# Editing a nanobody against PqqD

The target is coenzyme PQQ synthesis protein D (PqqD) from Actinomycetes.

Target sequence: MPDLARLDPAFPPVRPSRHVRATVTDDGAMLLDLRGRGRWYALPASGARWWRHLAAGATADQAAEAVAAHYRIDPTRVRADIQAMVADLLSRGLLEIVGRKRRRWWPW

Starting nanobody: QLQLVESGGGLVQAGGSLRLSCTASGSTYFSGWFRQGPGKEREFVAYISRSRGSTYYADSVKGRFTISRDNAKNTLYLQMNSLKSEDTAVYYCAAWNAERPSEGVWGKGTRVTVSS

In silico complex, binder last:
Amino acid sequence: MPDLARLDPAFPPVRPSRHVRATVTDDGAMLLDLRGRGRWYALPASGARWWRHLAAGATADQAAEAVAAHYRIDPTRVRADIQAMVADLLSRGLLEIVGRKRRRWWPW
Amino acid sequence: QLQLVESGGGLVQAGGSLRLSCTASGSTYFSGWFRQGPGKEREFVAYISRSRGSTYYADSVKGRFTISRDNAKNTLYLQMNSLKSEDTAVYYCAAWNAERPSEGVWGKGTRVTVSS
Repeated sequence: MPDLARLDPAFPPVRPSRHVRATVTDDGAMLLDLRGRGRWYALPASGARWWRHLAAGATADQAAEAVAAHYRIDPTRVRADIQAMVADLLSRGLLEIVGRKRRRWWPW
Repeated sequence: QLQLVESGGGLVQAGGSLRLSCTASGSTYFSGWFRQGPGKEREFVAYISRSRGSTYYADSVKGRFTISRDNAKNTLYLQMNSLKSEDTAVYYCAAWNAERPSEGVWGKGTRVTVSS
């Protein structure tokens, strides 16, 4: 069984899914999923800032570091919170793993 | 569950004005307007943060539309001026209760038709 708690300092390479339209503000983000009937999801201000960095080409880890620096928060705590958010966004299809054929499992 | 009820839609001549309202059943973390025109994707229109100084608009509506909120009435507004035929759409209020980290909530929508 994969150990979901085993994500090491590097996140898997992720990017915003192509069917997501994001509206990112300083106070949060609205992620519109264009599949189906158009559900939307909210990120708090910290998640919105993370998403902005990711969408601009930062890695998930670089985006987490930027969030920690901006809010003056312990980077270890920010990384743990971001890991949970990434897992949730992946499970919802709002993030995708960057374009590699999978050997037989997710990149861990 | 947070519920959103829009009102104020209708038929209006190009160049005219309408004011949309959205009443929420509880406190919201985000409040904004989206719209869906005939045969188009639902698209962002306007957002107002819980901070009264932070408003954001789609480029297509900047200078014509104004979003505002009355926190005492838990109501969101969209003042739409200088309306154009391309503003014809169903307008949806969108909000999120910060106490529920789940999917956002849509209203049922209010139809705006701008005739030439």

The site lies mostly on the target's strands, where M30, L32 and W40 offer a hydrophobic surface, with charged R21, D27 and R39 around it. Numbering is sequential along each chain and follows no antibody scheme. All structures and binding changes here are computed, with nothing measured at the bench. Edits are always to the binder, and each mutant is compared with the baseline, the best design so far.

1. Might F30M/G104K be expected to bind more poorly? Yes, far poorer binding is predicted. Binder F30, in CDR1, has no steady contact, while G104, in CDR3, forms a backbone-to-backbone hydrogen bond with target W40. The mutant cannot be placed reliably, perhaps because lysine crowds that pairing.

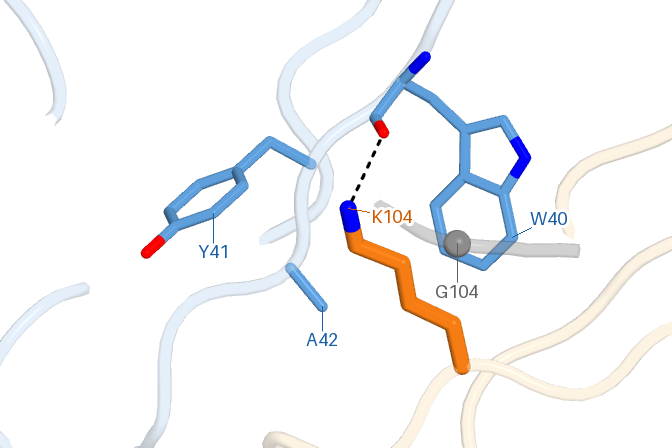
G104K, with the old residue gray, the new orange, and target W40, Y41 and A42 blue. These views use one predicted model apiece and draw its polar contacts as dashes; the text follows the consensus of the predictions, so the two can differ.

2. Could you tell me whether F30K/G104I improves affinity? No, predicted affinity drops sharply. The same positions now take a charge and a branched hydrophobe, and no dependable binding mode emerges. Either edit could be responsible.

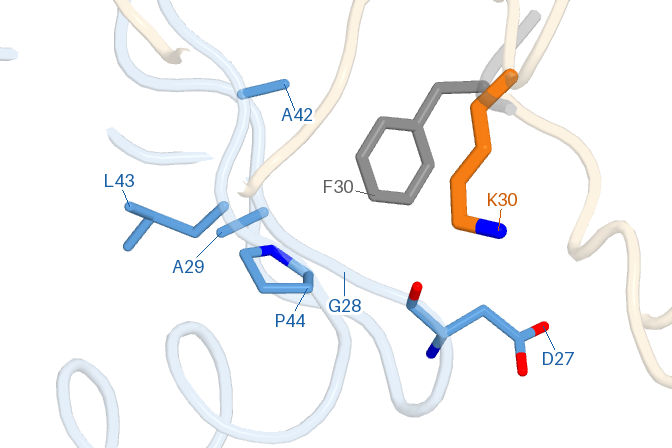
F30K, overlaid on the earlier pose near target D27, A42 and P44.

3. Can Y47R/G104D out-bind the baseline? No, it is predicted to fall far short. Binder Y47, just before CDR2, rests against target T25 and M30. Both edits add charge at uncharged contacts, but the mutant's placement is too uncertain to interpret.

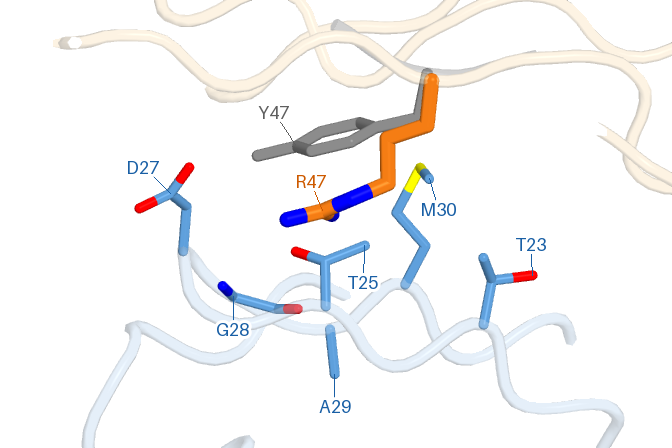
Y47R, overlaid on the earlier pose near target T25, D27 and M30.

4. Should we expect weaker binding from F30V/G104F? Yes, much weaker, with no trustworthy modelled complex. A ring might seem a good partner for target W40, but the binder's glycine meets that residue through its backbone, where bulk may obstruct it.

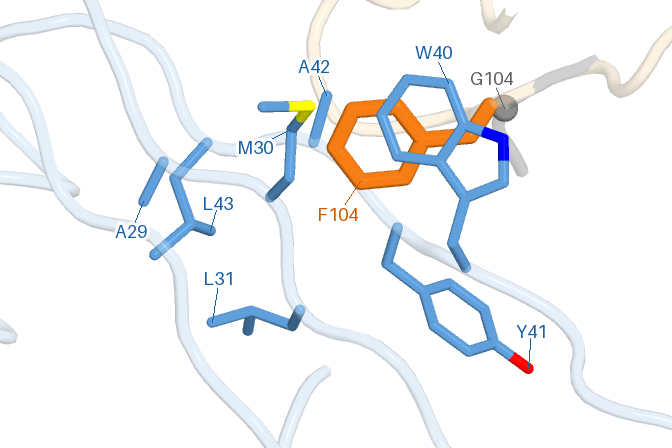
G104F, overlaid on the earlier pose near target M30, W40 and Y41.

5. Does S54Y/A95I improve affinity? No, computed affinity falls steeply. Binder S54 in CDR2 only grazes target D27, as A95 at the base of CDR3 does target W40. Both grow bulkier and the placement becomes unreliable, which such faint contacts do not explain.

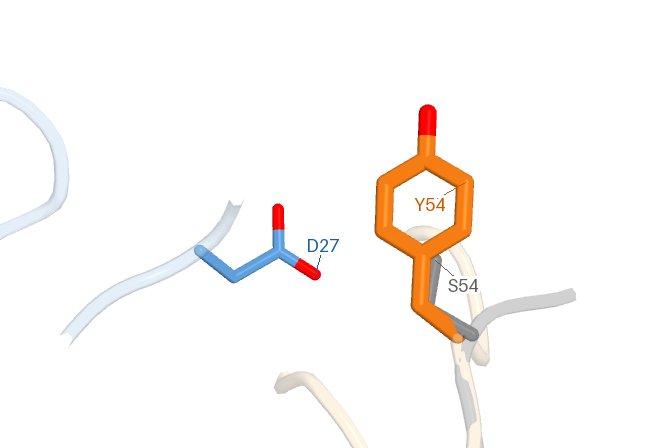
S54Y, overlaid on the earlier pose near target D27.

6. Can F30L/Y56H beat the baseline? No, the prediction is a tie. Just past CDR2, histidine lies against target T25 as tyrosine does, suggesting either ring serves, and binder position 30 remains unengaged. Binder R42 gains contact with target L32, and P101 with target L43 and P44, without evident benefit. The starting design stays.

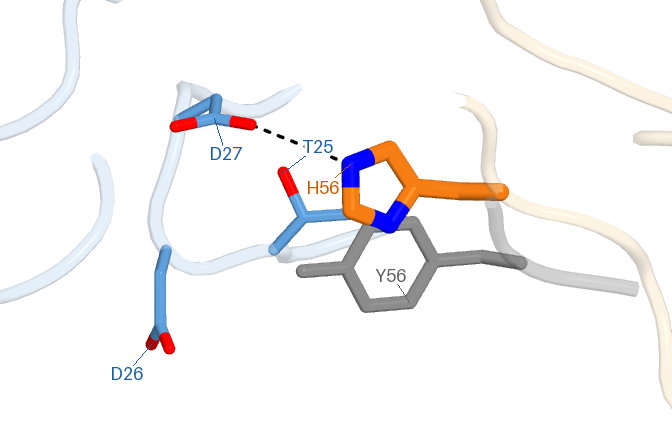
Y56H beside target T25, D26 and D27.

7. Might S49N/E99L bind more poorly? No, it is expected to bind better, and becomes the baseline. In CDR2, asparagine keeps serine's hydrogen bond to target D27, while binder Y47 gains hydrogen bonds to target T25 and D27. In CDR3, an unengaged glutamate becomes a leucine brushing target P44. The richer polar network may help, though neither edit is tested alone.

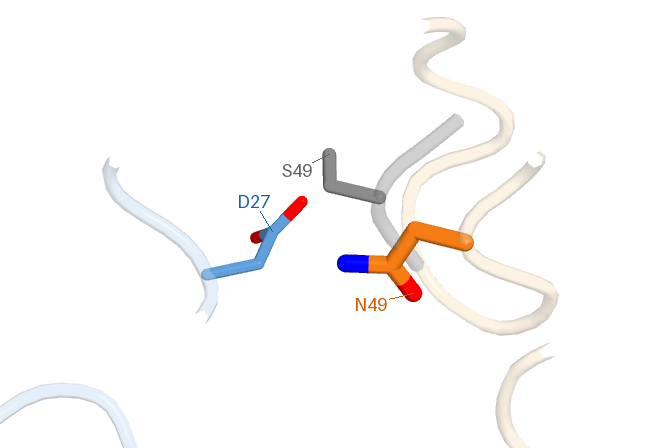
S49N beside target D27.

8. Would you say S54R/G104L raises affinity? No, a large drop is predicted. Arginine could in principle pair with target D27, which serine only skims, but no credible complex forms. Suspicion again falls on replacing the glycine bonded to target W40.

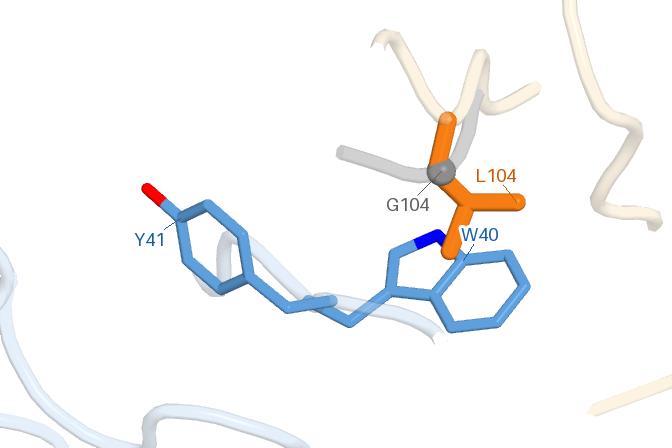
G104L, overlaid on the earlier pose near target W40 and Y41.

9. Can P101W outdo the baseline? No, its predicted binding is weaker. This CDR3 proline sits against target L43 and P44; tryptophan keeps L43 and reaches target M85 and D88. Binder Y47 and N49 lose their hydrogen bonds to target D27, although S54 gains one and V105 bonds to target W40. The large ring may shift the binder unfavorably.

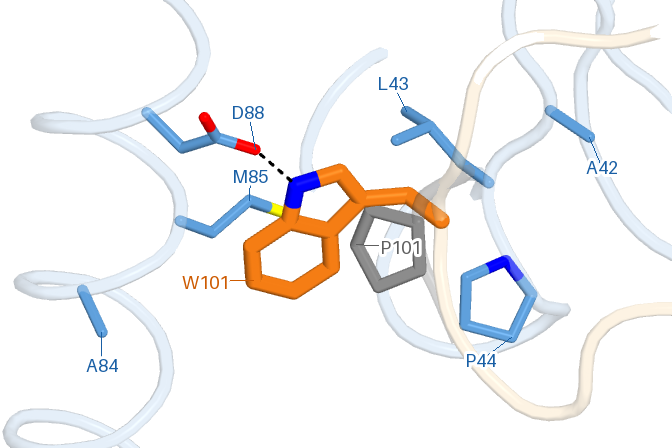
P101W among target L43, P44, M85 and D88.

10. Is poorer binding likely for A98L/G104W? Yes, far poorer binding is expected. Binder A98 in CDR3 lightly touches target D27 and P44. The mutant has no reliable placement, plausibly because tryptophan cannot fit where glycine meets target W40.

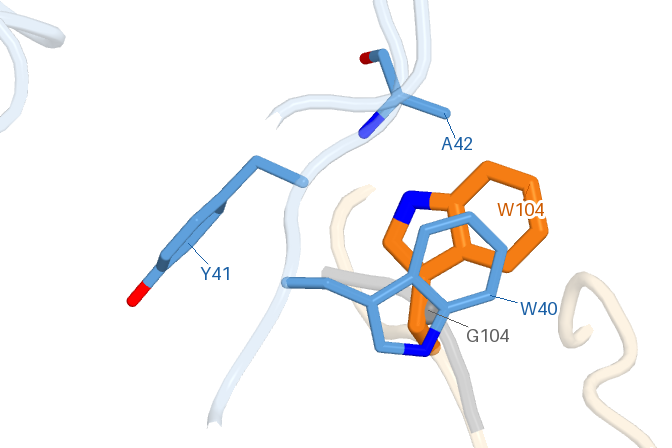
G104W, overlaid on the earlier pose near target W40, Y41 and A42.

11. Can you tell me whether W96T improves affinity? Yes, predicted affinity improves, and the edit is kept. This CDR3 tryptophan contacts target M30, W40 and A42, whereas threonine retains only W40. Binder F30 moves off target D27 onto A42 and L43, and binder Y47 trades its earlier hydrogen bonds for one to the D27 backbone. Less bulk may let neighboring residues settle better.

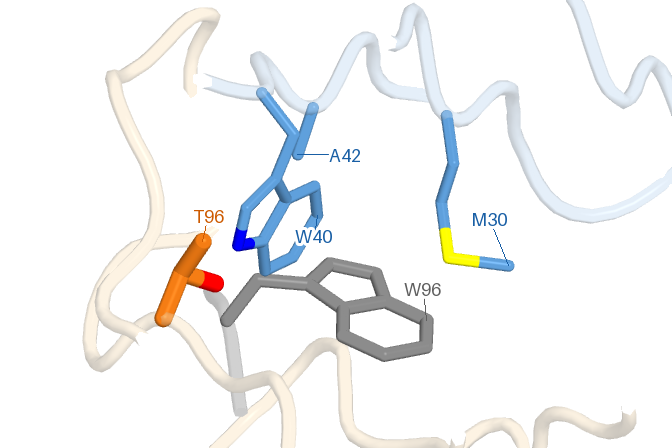
W96T beside target M30, W40 and A42.

12. Can Y29S/P101G out-bind the baseline? No, they are computed to be about level, so the baseline stays. Binder position 29 in CDR1 has no steady contact either way. Glycine only skims target L43 and P44, and binder F30 loses its hold on L43, so this packing seems dispensable.

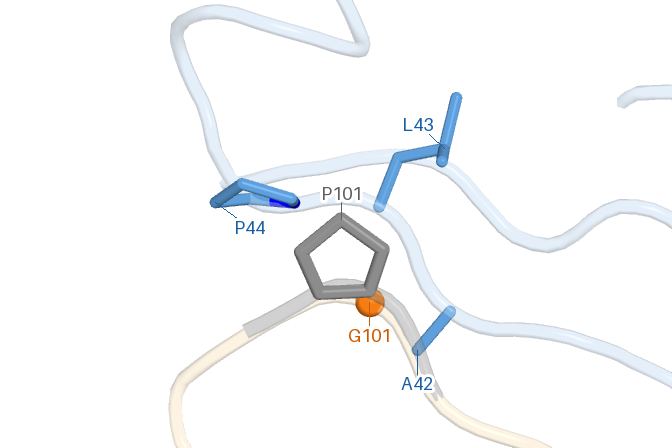
P101G beside target A42, L43 and P44.

13. Might F30L weaken binding? No, similar binding is expected, and the edit is not adopted. Leucine gives up phenylalanine's contacts with target A42, L43 and P44, and binder P101 also loses its packing there. That patch again appears to contribute little through these side chains.

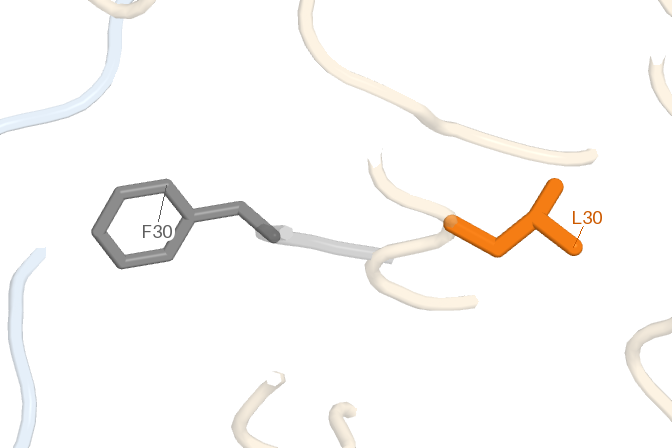
F30L, with the old binder overlaid on the new pose and no target residue near enough to draw.

14. Does A95V/E103R strengthen binding? No, modelled affinity drops. Valine, like alanine, hardly meets target W40. Binder E103 in CDR3 forms a salt bridge with target R39; arginine still lies against target R39 and Y41 but brings like charges together. Repulsion is the likely cause, though the edits are not separated.

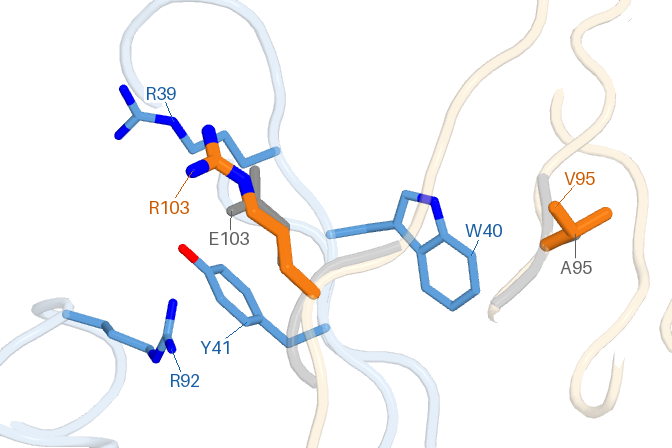
A95V/E103R near target R39, W40, Y41 and R92.

15. Can G104A surpass the baseline? No, it is predicted to fall far behind. With one added methyl group where the binder pairs with the backbone of target W40, the complex can no longer be placed reliably. This isolates position 104, which probably needs glycine's small size or its unusual backbone angles.

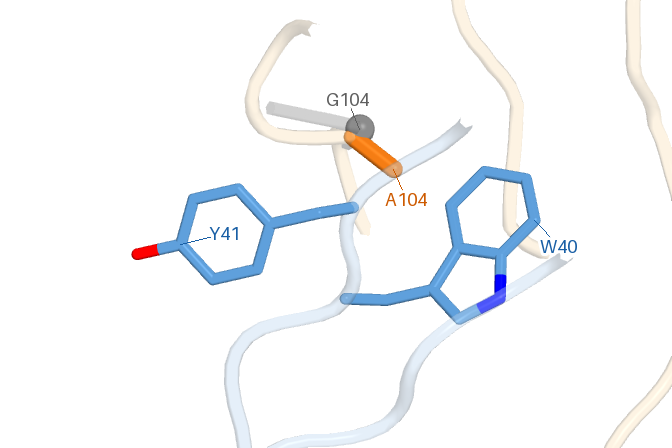
G104A beside target W40 and Y41.

16. Would you expect Y47N/V105W to bind less well? No, predicted binding is similar, and the baseline stands. Asparagine keeps tyrosine's contact with target M30 but loses T25 and D27. At the end of CDR3, tryptophan preserves valine's hydrogen bond to target W40, presumably because it uses the binder's backbone.

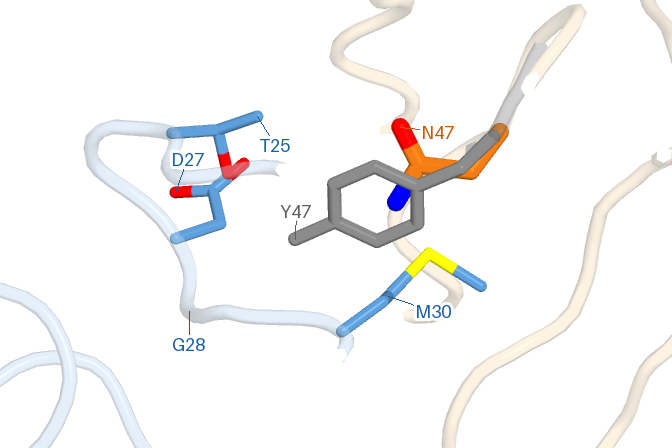
Y47N near target T25, D27 and M30.

17. Could you say whether R52G/P101G improves affinity? Yes, computed affinity rises, and both edits are kept. CDR2 loses a salt bridge to target D27 and CDR3 loosens against target L43 and P44, while binder Y47 and Y56 gain packing on target D27 and T23, respectively. The contacts do not readily explain the gain. The earlier tie involving P101G hints at R52G or the combination, without settling it.

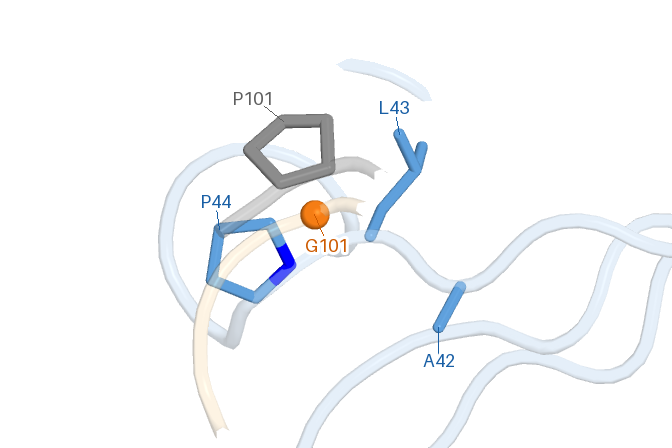
P101G near target A42, L43 and P44.

18. Can G104Y/V105F out-bind the baseline? No, it is expected to bind far worse. Both original residues hydrogen-bond to target W40 through their backbones, and the mutant has no convincing placement. Since position 105 has accepted tryptophan, losing the glycine is the likelier cause.

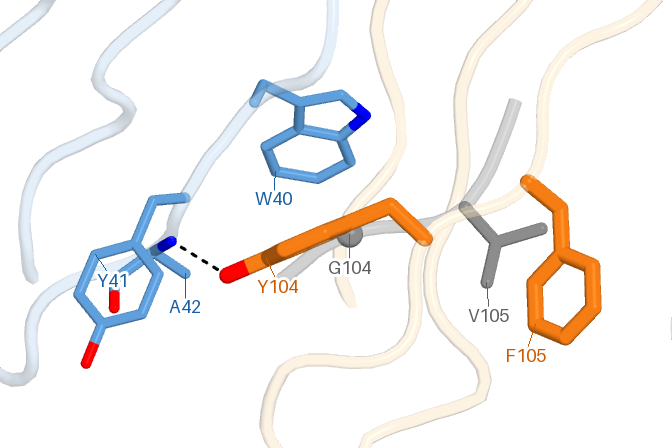
G104Y/V105F beside target W40, Y41 and A42.

The best design carries S49N/R52G/W96T/E99L/P101G. It is predicted to bind far better than the start, with a confidently modelled interface.

Final sequence: QLQLVESGGGLVQAGGSLRLSCTASGSTYFSGWFRQGPGKEREFVAYINRSGGSTYYADSVKGRFTISRDNAKNTLYLQMNSLKSEDTAVYYCAATNALRGSEGVWGKGTRVTVSS

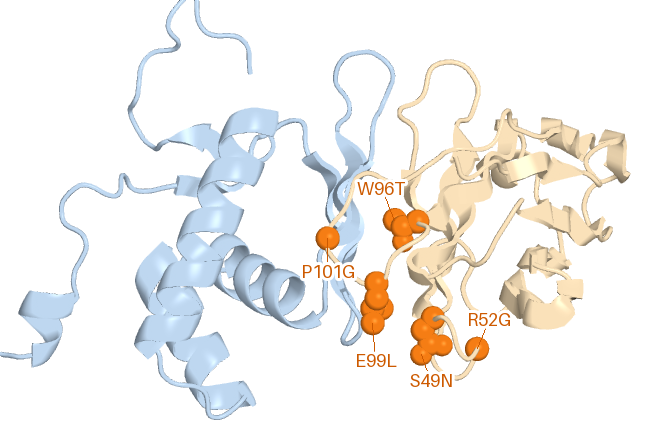
The final complex, with the target pale blue, the binder pale orange and the changed side chains as orange spheres.

What, then, does this target want? The predictions favor a CDR3 lying backbone to backbone with its strand: binder S102 bonds to target A42, and binder G104 and V105 to target W40. They favor glycine at 104, where every mutant with a replacement fares far worse, an acidic residue at 103 facing target R39, and threonine over tryptophan at 96.

Around that pairing, binder aromatics F34, F44 and W106 cover target M30, L32 and W40, and binder E41 forms a salt bridge with target R21, though no edit tests these. Binder Y47 and Y56 cover target T25, and binder S54 hydrogen-bonds to target D27, which seems not to need a salt bridge. Binder positions 30, 47, 56 and 105 tolerate some change. The predictions argue against tryptophan at 101, probably against positive charge at 103, and most firmly against any side chain at 104.